User: Which surface of the target does this antibody Fv cover? The target is the 60S ribosome subunit biogenesis protein NIP7 pre-PUA domain-containing protein.

Target sequence: MKRIKSRDVYAMLEYYGIKKRINAIFFVTEGGKVFMIPEYIDIPAKIYSVGLCIGKIEKEGFRFTIEGAQIFYNLATKQILELNDEQLYDWVRGINTKVNVKDGYYILKYKDDIVGGGKVKNGVLWNFVKKNRRIKKL

Starting antibody: VH: EVQLLQSGAELVRPGALVKLSCKASGFIHTDYTIHWVKQRPEQGLEWFGWISMLNGAVIYDPKFQGKASITADTSSNTAYLQLSSLTSEDTAVYYCAGRPRKNGGKVYWGQGTSVTVSS VL: DVLMTQTPLSLPVSLGDQASISCRSSQSLLHLFGIYAVEWYLQKPGQSPKLLIYKVSKLASGVPDRFSGSGSGTDFTLKISRVEAEDLGVYYCFQGPFIPGTFGGGTKLEIK

A model of the two together, with the target as the first chain:
């Protein structure tokens, strides 16, 4: 894991319309996971040494974790996808669901709750259960 | 006992450069941060940024990036604030403040360094 | 920048009075982990600032319990239940989570 400059992180976050910066330092793994150590925001003691994973750098963009989405939602001005009841039900079960938005990356919201970060491709919101990608290496 | 000892007062001319120091002692762990705060005469407090004494990461108020340079020598537990292109607006007391990351509710302040920019 | 607006600018009191100082932020300081990281400082004449309150309402080490903090969203308050002579000076609120960290303009607590 190595440091990543705040400017490079916020260049990726600009996609979500995030312009204000949190008082924090950032690290990235070789796998593209981005970790944040905030100065003024409490995080559980067990993760102080590695920080909080806020998302992953993917080939086509930056995808928030639920924690990253929750922290940065109030700073975001775009790429926010409102889920209906059926879409939320699919999402929490790890099931891909149909959506009517452009392809891209989104912060996922249901009513007043931020429920994650996701990728939309060809009208489908892909659940990150793609963790099985390692197993199915095609 | 944690202590922050700042360098002595500075009297300088406009356009000059100064480098202020803040030596920390008594921190048990190296995962503390040193913050820099400006206070103009008879005015309030203004935050500049901080440096991690663990890994050397620096965060600035964007308005002061370029004017201010925050560095550290972690082997001597000393943080530095360098101010360039000084003007009368830089006349102030400059404080360092140490924040241990794991011990919430503790912030340790240096005594302040007075910088006077006089023609 | 997040502006921290303190009121009043000057607060004259008699010893033993209650005192209340307000700090309003220009945007919500709500963190989704349910934590606001608003701090309060006292600066006595000729001295460095001293932390009184952190995380809105938690007393810093060695701070007497006549001090209390409260608030949420954009509105935060420091209260002193019974002012003592050692409490006189300038009080500052501070938010750090957003860059740049910002102090309020200060409230001078002074004797009538």
């Amino acid at each position: 894991m190595k440091r990543i400059k705040s400017r490079d992180v916020y260049a990726m976050l600009e996609y979500y319309g995030i312009k204000k910066r949190i008082n924090a330092i950032f690290f990235v793994t070789e796998g593209g996971k981005v970790f944040m150590i905030p100065e003024y925001i409490d995080i559980p003691a067990k993760i102080y040494s590695v920080g909080l994973c806020i998302g992953k750098i993917e080939k086509e963009g930056f995808r928030f974790t639920i924690e990253g989405a929750q922290i940065f939602y109030n700073l975001a001005t775009k790429q926010i996808l409102e889920l209906n009841d059926e879409q939320l039900y699919d999402w929490v079960r790890g099931i891909n669901t149909k959506v009517n938005v452009k392809d891209g990356y989104y912060i996922l919201k249901y009513k007043d709750d931020i429920v994650g970060g996701g990728k939309v491709k060809n009208g489908v919101l892909w659940n990150f259960v793609k963790k099985n990608r390692r197993i199915k290496k095609l | 006992e944690v202590q922050l000892l700042q360098s002595g007062a500075e009297l300088v001319r406009p356009g000059a450069l100064v480098k202020l120091s803040c030596k920390a002692s008594g921190f048990i762990h190296t995962d503390y941060t040193i913050h820099w705060v400006k206070q103009r005469p008879e005015q309030g407090l203004e935050w500049f940024g901080w440096i991690s004494m663990l890994n050397g990461a620096v965060i600035y108020d964007p308005k002061f990036q370029g004017k201010a340079s925050i560095t550290a020598d972690t082997s001597s537990n000393t943080a530095y604030l360098q101010l360039s292109s000084l003007t009368s607006e830089d006349t102030a007391v400059y404080y360092c403040a140490g924040r241990p990351r794991k011990n919430g509710g503790k912030v340790y302040w240096g005594q302040g360094t007075s910088v006077t920019v006089s023609s | 920048d997040v502006l921290m607006t303190q009121t009043p600018l000057s607060l004259p009191v008699s010893l033993g009075d209650q005192a209340s100082i307000s700090c309003r932020s220009s945007q919500s300081l709500l963190h989704l982990f349910g934590i606001y990281a608003v701090e309060w400082y006292l600066q006595k004449p000729g001295q460095s600032p001293k932390l009184l309150i952190y995380k809105v309402s938690k007393l810093a080490s060695g701070v007497p319990d006549r001090f209390s903090g409260s608030g949420s969203g954009t509105d935060f308050t420091l209260k002193i239940s019974r002012v003592e002579a050692e409490d006189l000076g300038v009080y500052y609120c501070f938010q750090g989570p957003f860059i740049p960290g910002t102090f309020g303009g200060g409230t001078k607590l002074e004797i009538k």

Advisor: It covers two target loops, Lys20 to Asn23 and Glu39 to Asp42, and nearby hydrophobic residues such as Ile25. Numbering runs sequentially along each chain, without an antibody scheme. All structures and binding changes here are computed, and none has been checked by experiment.

User: What happens in the first round, with heavy-chain R99S and light-chain P97S?

Advisor: Heavy-chain Arg99 forms a salt bridge with target Glu39, light-chain Pro97 shares a backbone hydrogen bond with target Asn23, and both rest against target Tyr40. The pair brings a large predicted loss, so the parent sequence, the best design so far, stands. No reliable pose emerges, though losing the salt bridge is a plausible cause.

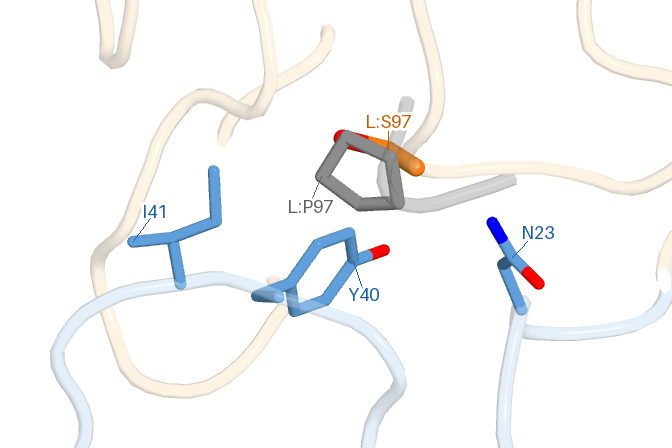
Light-chain P97S, old side chain gray and new orange, with target Asn23, Tyr40 and Ile41 in blue. Each close-up shows one of several predicted models, with close polar atoms joined by dashes; the description keeps to bonds found in a majority of the models.

User: And light-chain P97L with I99V?

Advisor: Pro97 meets target Asn23 and Tyr40, while Ile99 lies along target Arg21 to Asn23. The modelled interaction gets stronger, and both edits enter the parent sequence. Both positions keep their backbone hydrogen bonds. Leu97 touches target Ile41 instead of Tyr40, and Val99 gives up target Ile22. Leucine's hydrophobic reach may help, but neither edit is isolated.

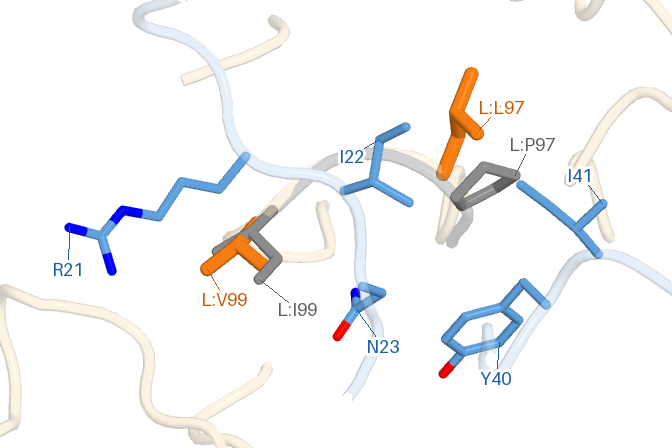
Light-chain P97L and I99V with target Arg21, Ile22, Asn23, Tyr40 and Ile41.

User: What about heavy-chain I59L with light-chain G101K?

Advisor: Ile59 sits against target Ile25, and Gly101 grazes target Asn23. The combination is predicted to be very damaging and is dropped. Lys101 gains a salt bridge to target Glu39, but heavy-chain Thr33 loses its hold on that residue, and Leu59 leaves target Ile25. The new charge may disrupt an existing polar network.

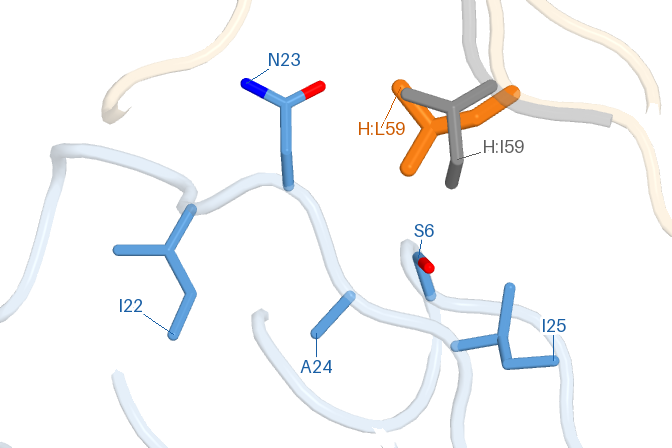
Heavy-chain I59L with target Asn23, Ala24 and Ile25.

User: Heavy-chain T33D with light-chain G101R?

Advisor: Thr33 hydrogen-bonds to target Glu39, and Gly101 just reaches target Asn23. The modelled interaction gets much weaker, so neither edit stays. There is no dependable structure, but aspartate could repel the target's glutamate, and arginine could crowd the site.

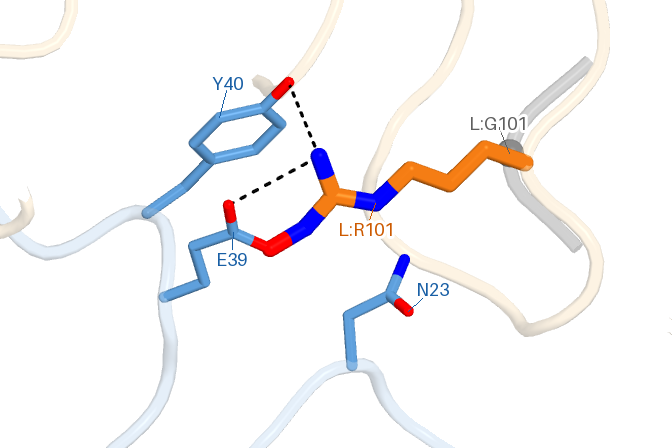
Light-chain G101R with target Asn23, Glu39 and Tyr40.

User: How do light-chain A37S and V99R fare?

Advisor: Ala37 touches target Tyr40, while Val99 contacts target Arg21 and Asn23. A large predicted loss rules the pair out. The pose is too uncertain to explain it, although an arginine beside target Arg21 might cause repulsion.

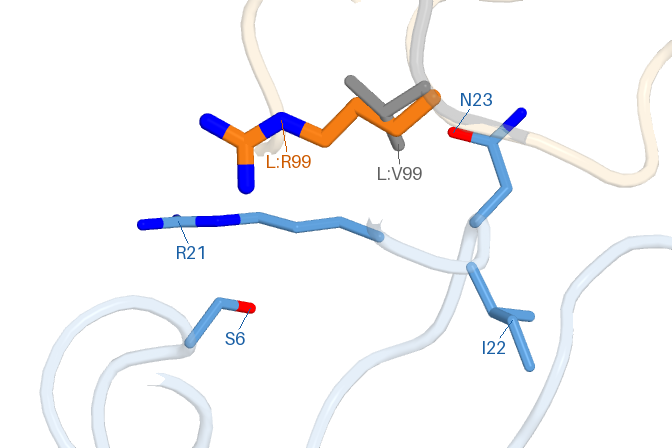
Light-chain V99R with target Arg21, Ile22 and Asn23.

User: And heavy-chain H35L with light-chain L97F?

Advisor: His35 hydrogen-bonds to target Glu39 and Tyr40, and Leu97 leans on target Ile41. This round is predicted to be severely damaging, leaving the parent sequence unchanged. Leu35 cannot make those bonds, Phe97 shifts to target Ile22, and heavy-chain Trp47 and Ala57 lose contacts. Lost polar bonds, added bulk or both may be responsible.

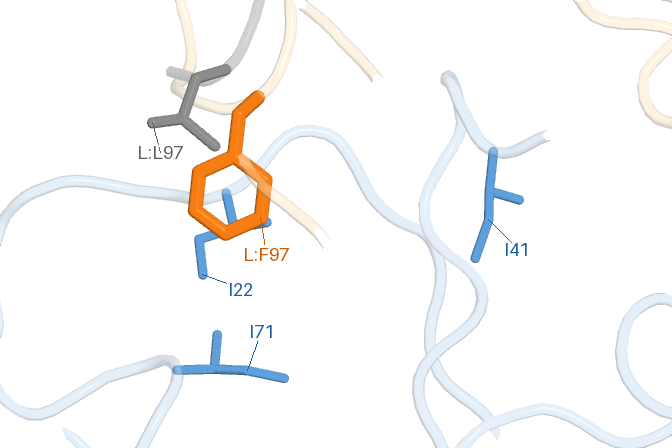
Light-chain L97F with target Ile22, Ile41 and Ile71.

User: What does heavy-chain K102L do?

Advisor: Lys102 has no consistent target contact in this parent sequence. The modelled interaction gets weaker, and lysine stays. Leu102 does reach target Tyr48, so the contacts do not explain the loss.

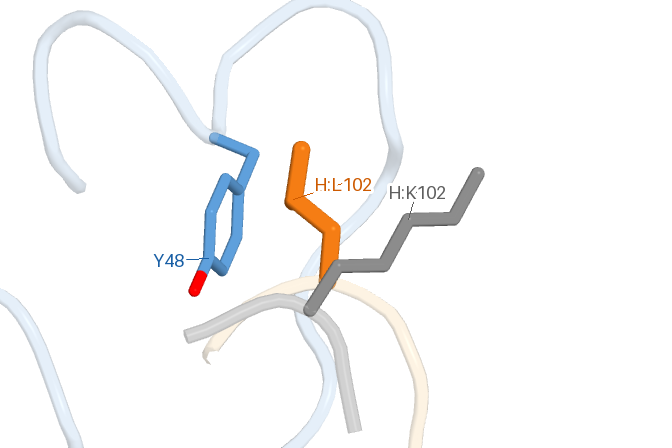
Heavy-chain K102L with target Tyr48.

User: Heavy-chain N55Y with G104L?

Advisor: Asn55 skims target Ile25 and Phe27, and Gly104 has no regular partner. The result is a predicted gain, and both are carried forward. Tyr55 covers target Ile25, Phe27 and Ile37, while Leu104 meets target Tyr40, Ile41 and Asp42. Both probably bury more nonpolar surface, though their shares cannot be separated.

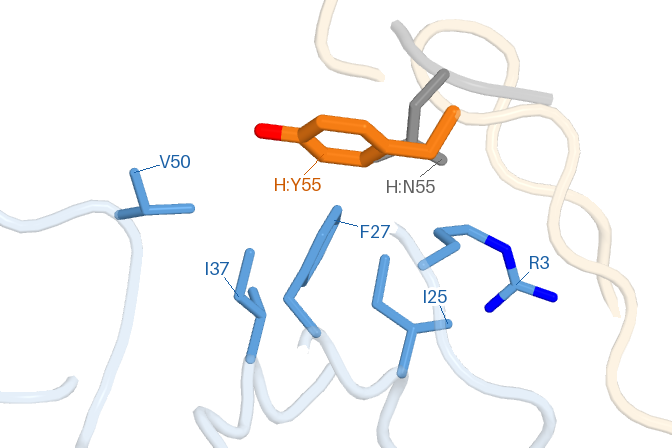
Heavy-chain N55Y with target Ile25, Phe27 and Ile37.

User: What about heavy-chain I59V?

Advisor: Ile59 rests on target Ile25. The edit is predicted to be tolerated, with no clear change, and is not adopted. Val59 only brushes target Asn23 to Ile25, suggesting that close packing here contributes little.

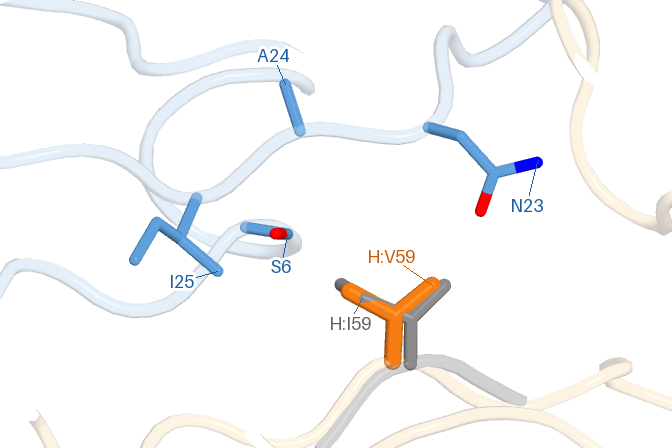
Heavy-chain I59V with target Asn23, Ala24 and Ile25.

User: And heavy-chain T33H with light-chain V99H?

Advisor: Thr33 bonds to target Glu39, and Val99 lies against target Arg21 and Asn23. The predicted loss is large, and both edits are discarded. The histidines preserve their positions' hydrogen bonds, but His99 loses target Asn23, and heavy-chain His35 and Trp47 lose bonds to target Tyr40. The bulkier rings may displace their neighbours.

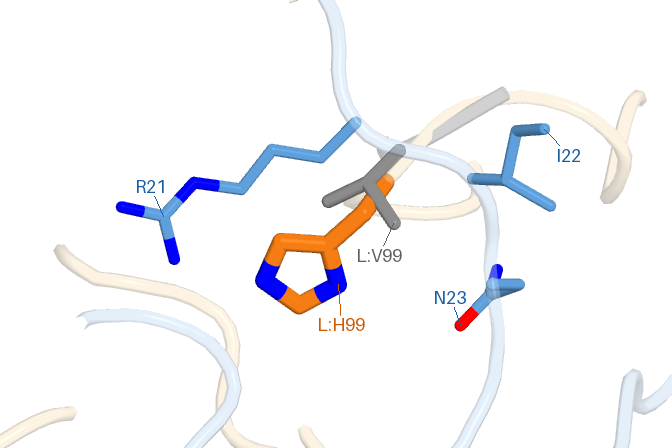
Light-chain V99H with target Arg21, Ile22 and Asn23.

User: How does light-chain G101L fare?

Advisor: Gly101 makes only glancing contact with target Asn23. Leucine is predicted to be advantageous and joins the parent sequence. It settles against that asparagine, although heavy-chain His35 loses contact with target Tyr40. It seems to fill spare room without the charge that lysine and arginine bring, though those come paired with other edits.

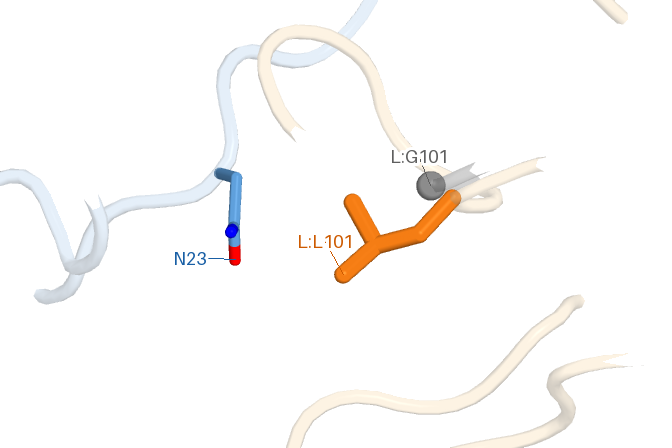
Light-chain G101L with target Asn23.

User: Heavy-chain R101L?

Advisor: Arg101 hydrogen-bonds to the backbone of target Pro38. The modelled interaction stays about level, and arginine is retained. Leu101 scarcely reaches target Glu39 and Ile41, so the lost bond appears dispensable.

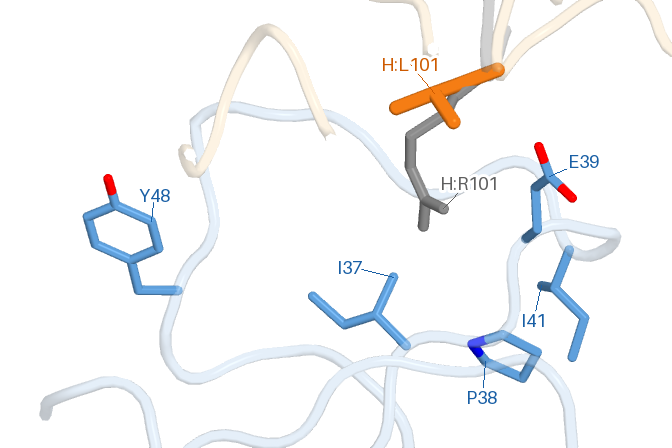
Heavy-chain R101L with target Pro38, Glu39 and Ile41.

User: What about heavy-chain K102L with light-chain G96L?

Advisor: Lys102 now touches target Tyr48, and the backbone of Gly96 bonds to target Asn23. Predicted binding is essentially unchanged, so the parent sequence stands. Leu102 moves to target Ala45, while Leu96 keeps its bond and adds contact with target Tyr40. Given the earlier predicted loss from K102L alone, the two edits may cancel.

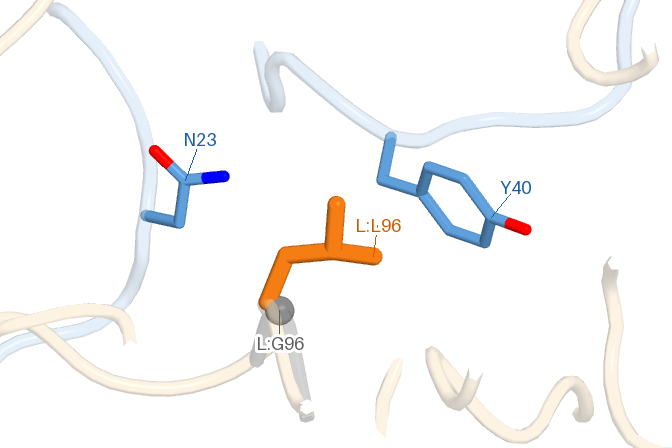
Light-chain G96L with target Asn23 and Tyr40.

User: And heavy-chain V58A with light-chain G96L?

Advisor: Val58 has no lasting target contact, and Gly96 has its backbone bond to target Asn23. The modelled interaction gets stronger, and both edits are kept. Leu96 again lies against target Tyr40. Ala58 stays clear of the target, but neighbouring heavy-chain Ile59 gains contact with target Ala24. Leucine's packing is a likely contributor, though an indirect effect of alanine remains possible.

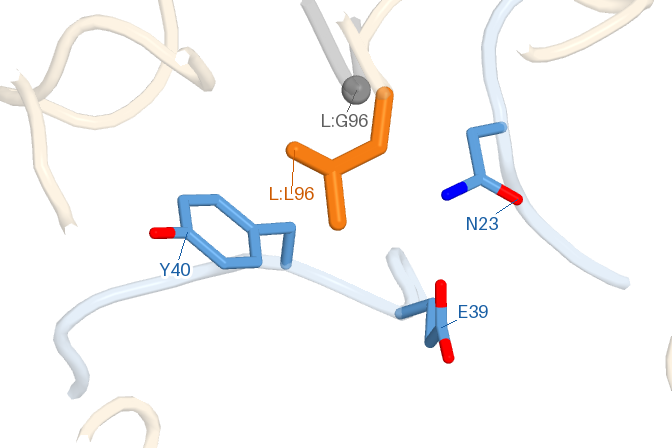
Light-chain G96L with target Asn23, Glu39 and Tyr40.

User: Which design is best overall?

Advisor: The one carrying heavy-chain N55Y, V58A and G104L with light-chain G96L, P97L, I99V and G101L. It shows a large predicted gain over the start, and its interface is modelled with confidence.

Final antibody: VH: EVQLLQSGAELVRPGALVKLSCKASGFIHTDYTIHWVKQRPEQGLEWFGWISMLYGAAIYDPKFQGKASITADTSSNTAYLQLSSLTSEDTAVYYCAGRPRKNLGKVYWGQGTSVTVSS VL: DVLMTQTPLSLPVSLGDQASISCRSSQSLLHLFGIYAVEWYLQKPGQSPKLLIYKVSKLASGVPDRFSGSGSGTDFTLKISRVEAEDLGVYYCFQLLFVPLTFGGGTKLEIK

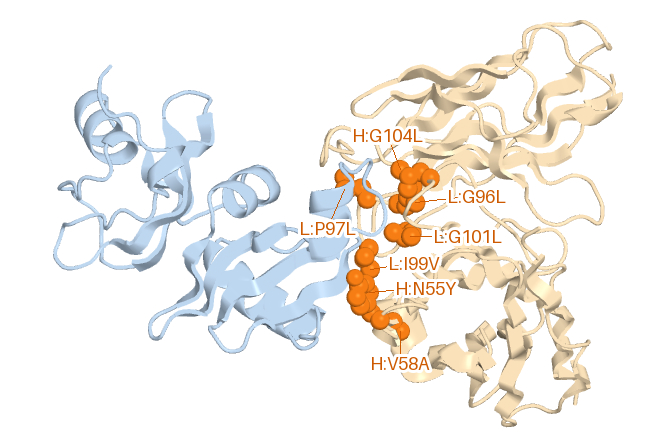
The final complex, target pale blue and binder pale orange, with side chains that differ from the start as orange spheres.

User: What does this target want from a binder?

Advisor: The predictions favor a preserved polar core surrounded by hydrophobic packing. Target Glu39 pairs with heavy-chain Thr33, His35 and positively charged Arg99. Target Arg21 and Asn23 bond to the light-chain backbone at 96, 97 and 99, and heavy-chain Trp50 also holds that asparagine.

Around this core, they favor an aromatic residue at heavy-chain 55 over target Ile25, Phe27 and Ile37, leucines at heavy-chain 104 and light-chain 96 against target Tyr40, and aliphatic side chains at light-chain 97, 99 and 101. Only light-chain Leu101 shows a predicted gain on its own.

They disfavor combinations that replace the partners of target Glu39, put positive charge at light-chain 99 or 101, or put aromatic rings at light-chain 97 or 99. Hydrophobicity alone is not enough: leucine brings no predicted gain at heavy-chain 101, and by itself a predicted loss at heavy-chain 102.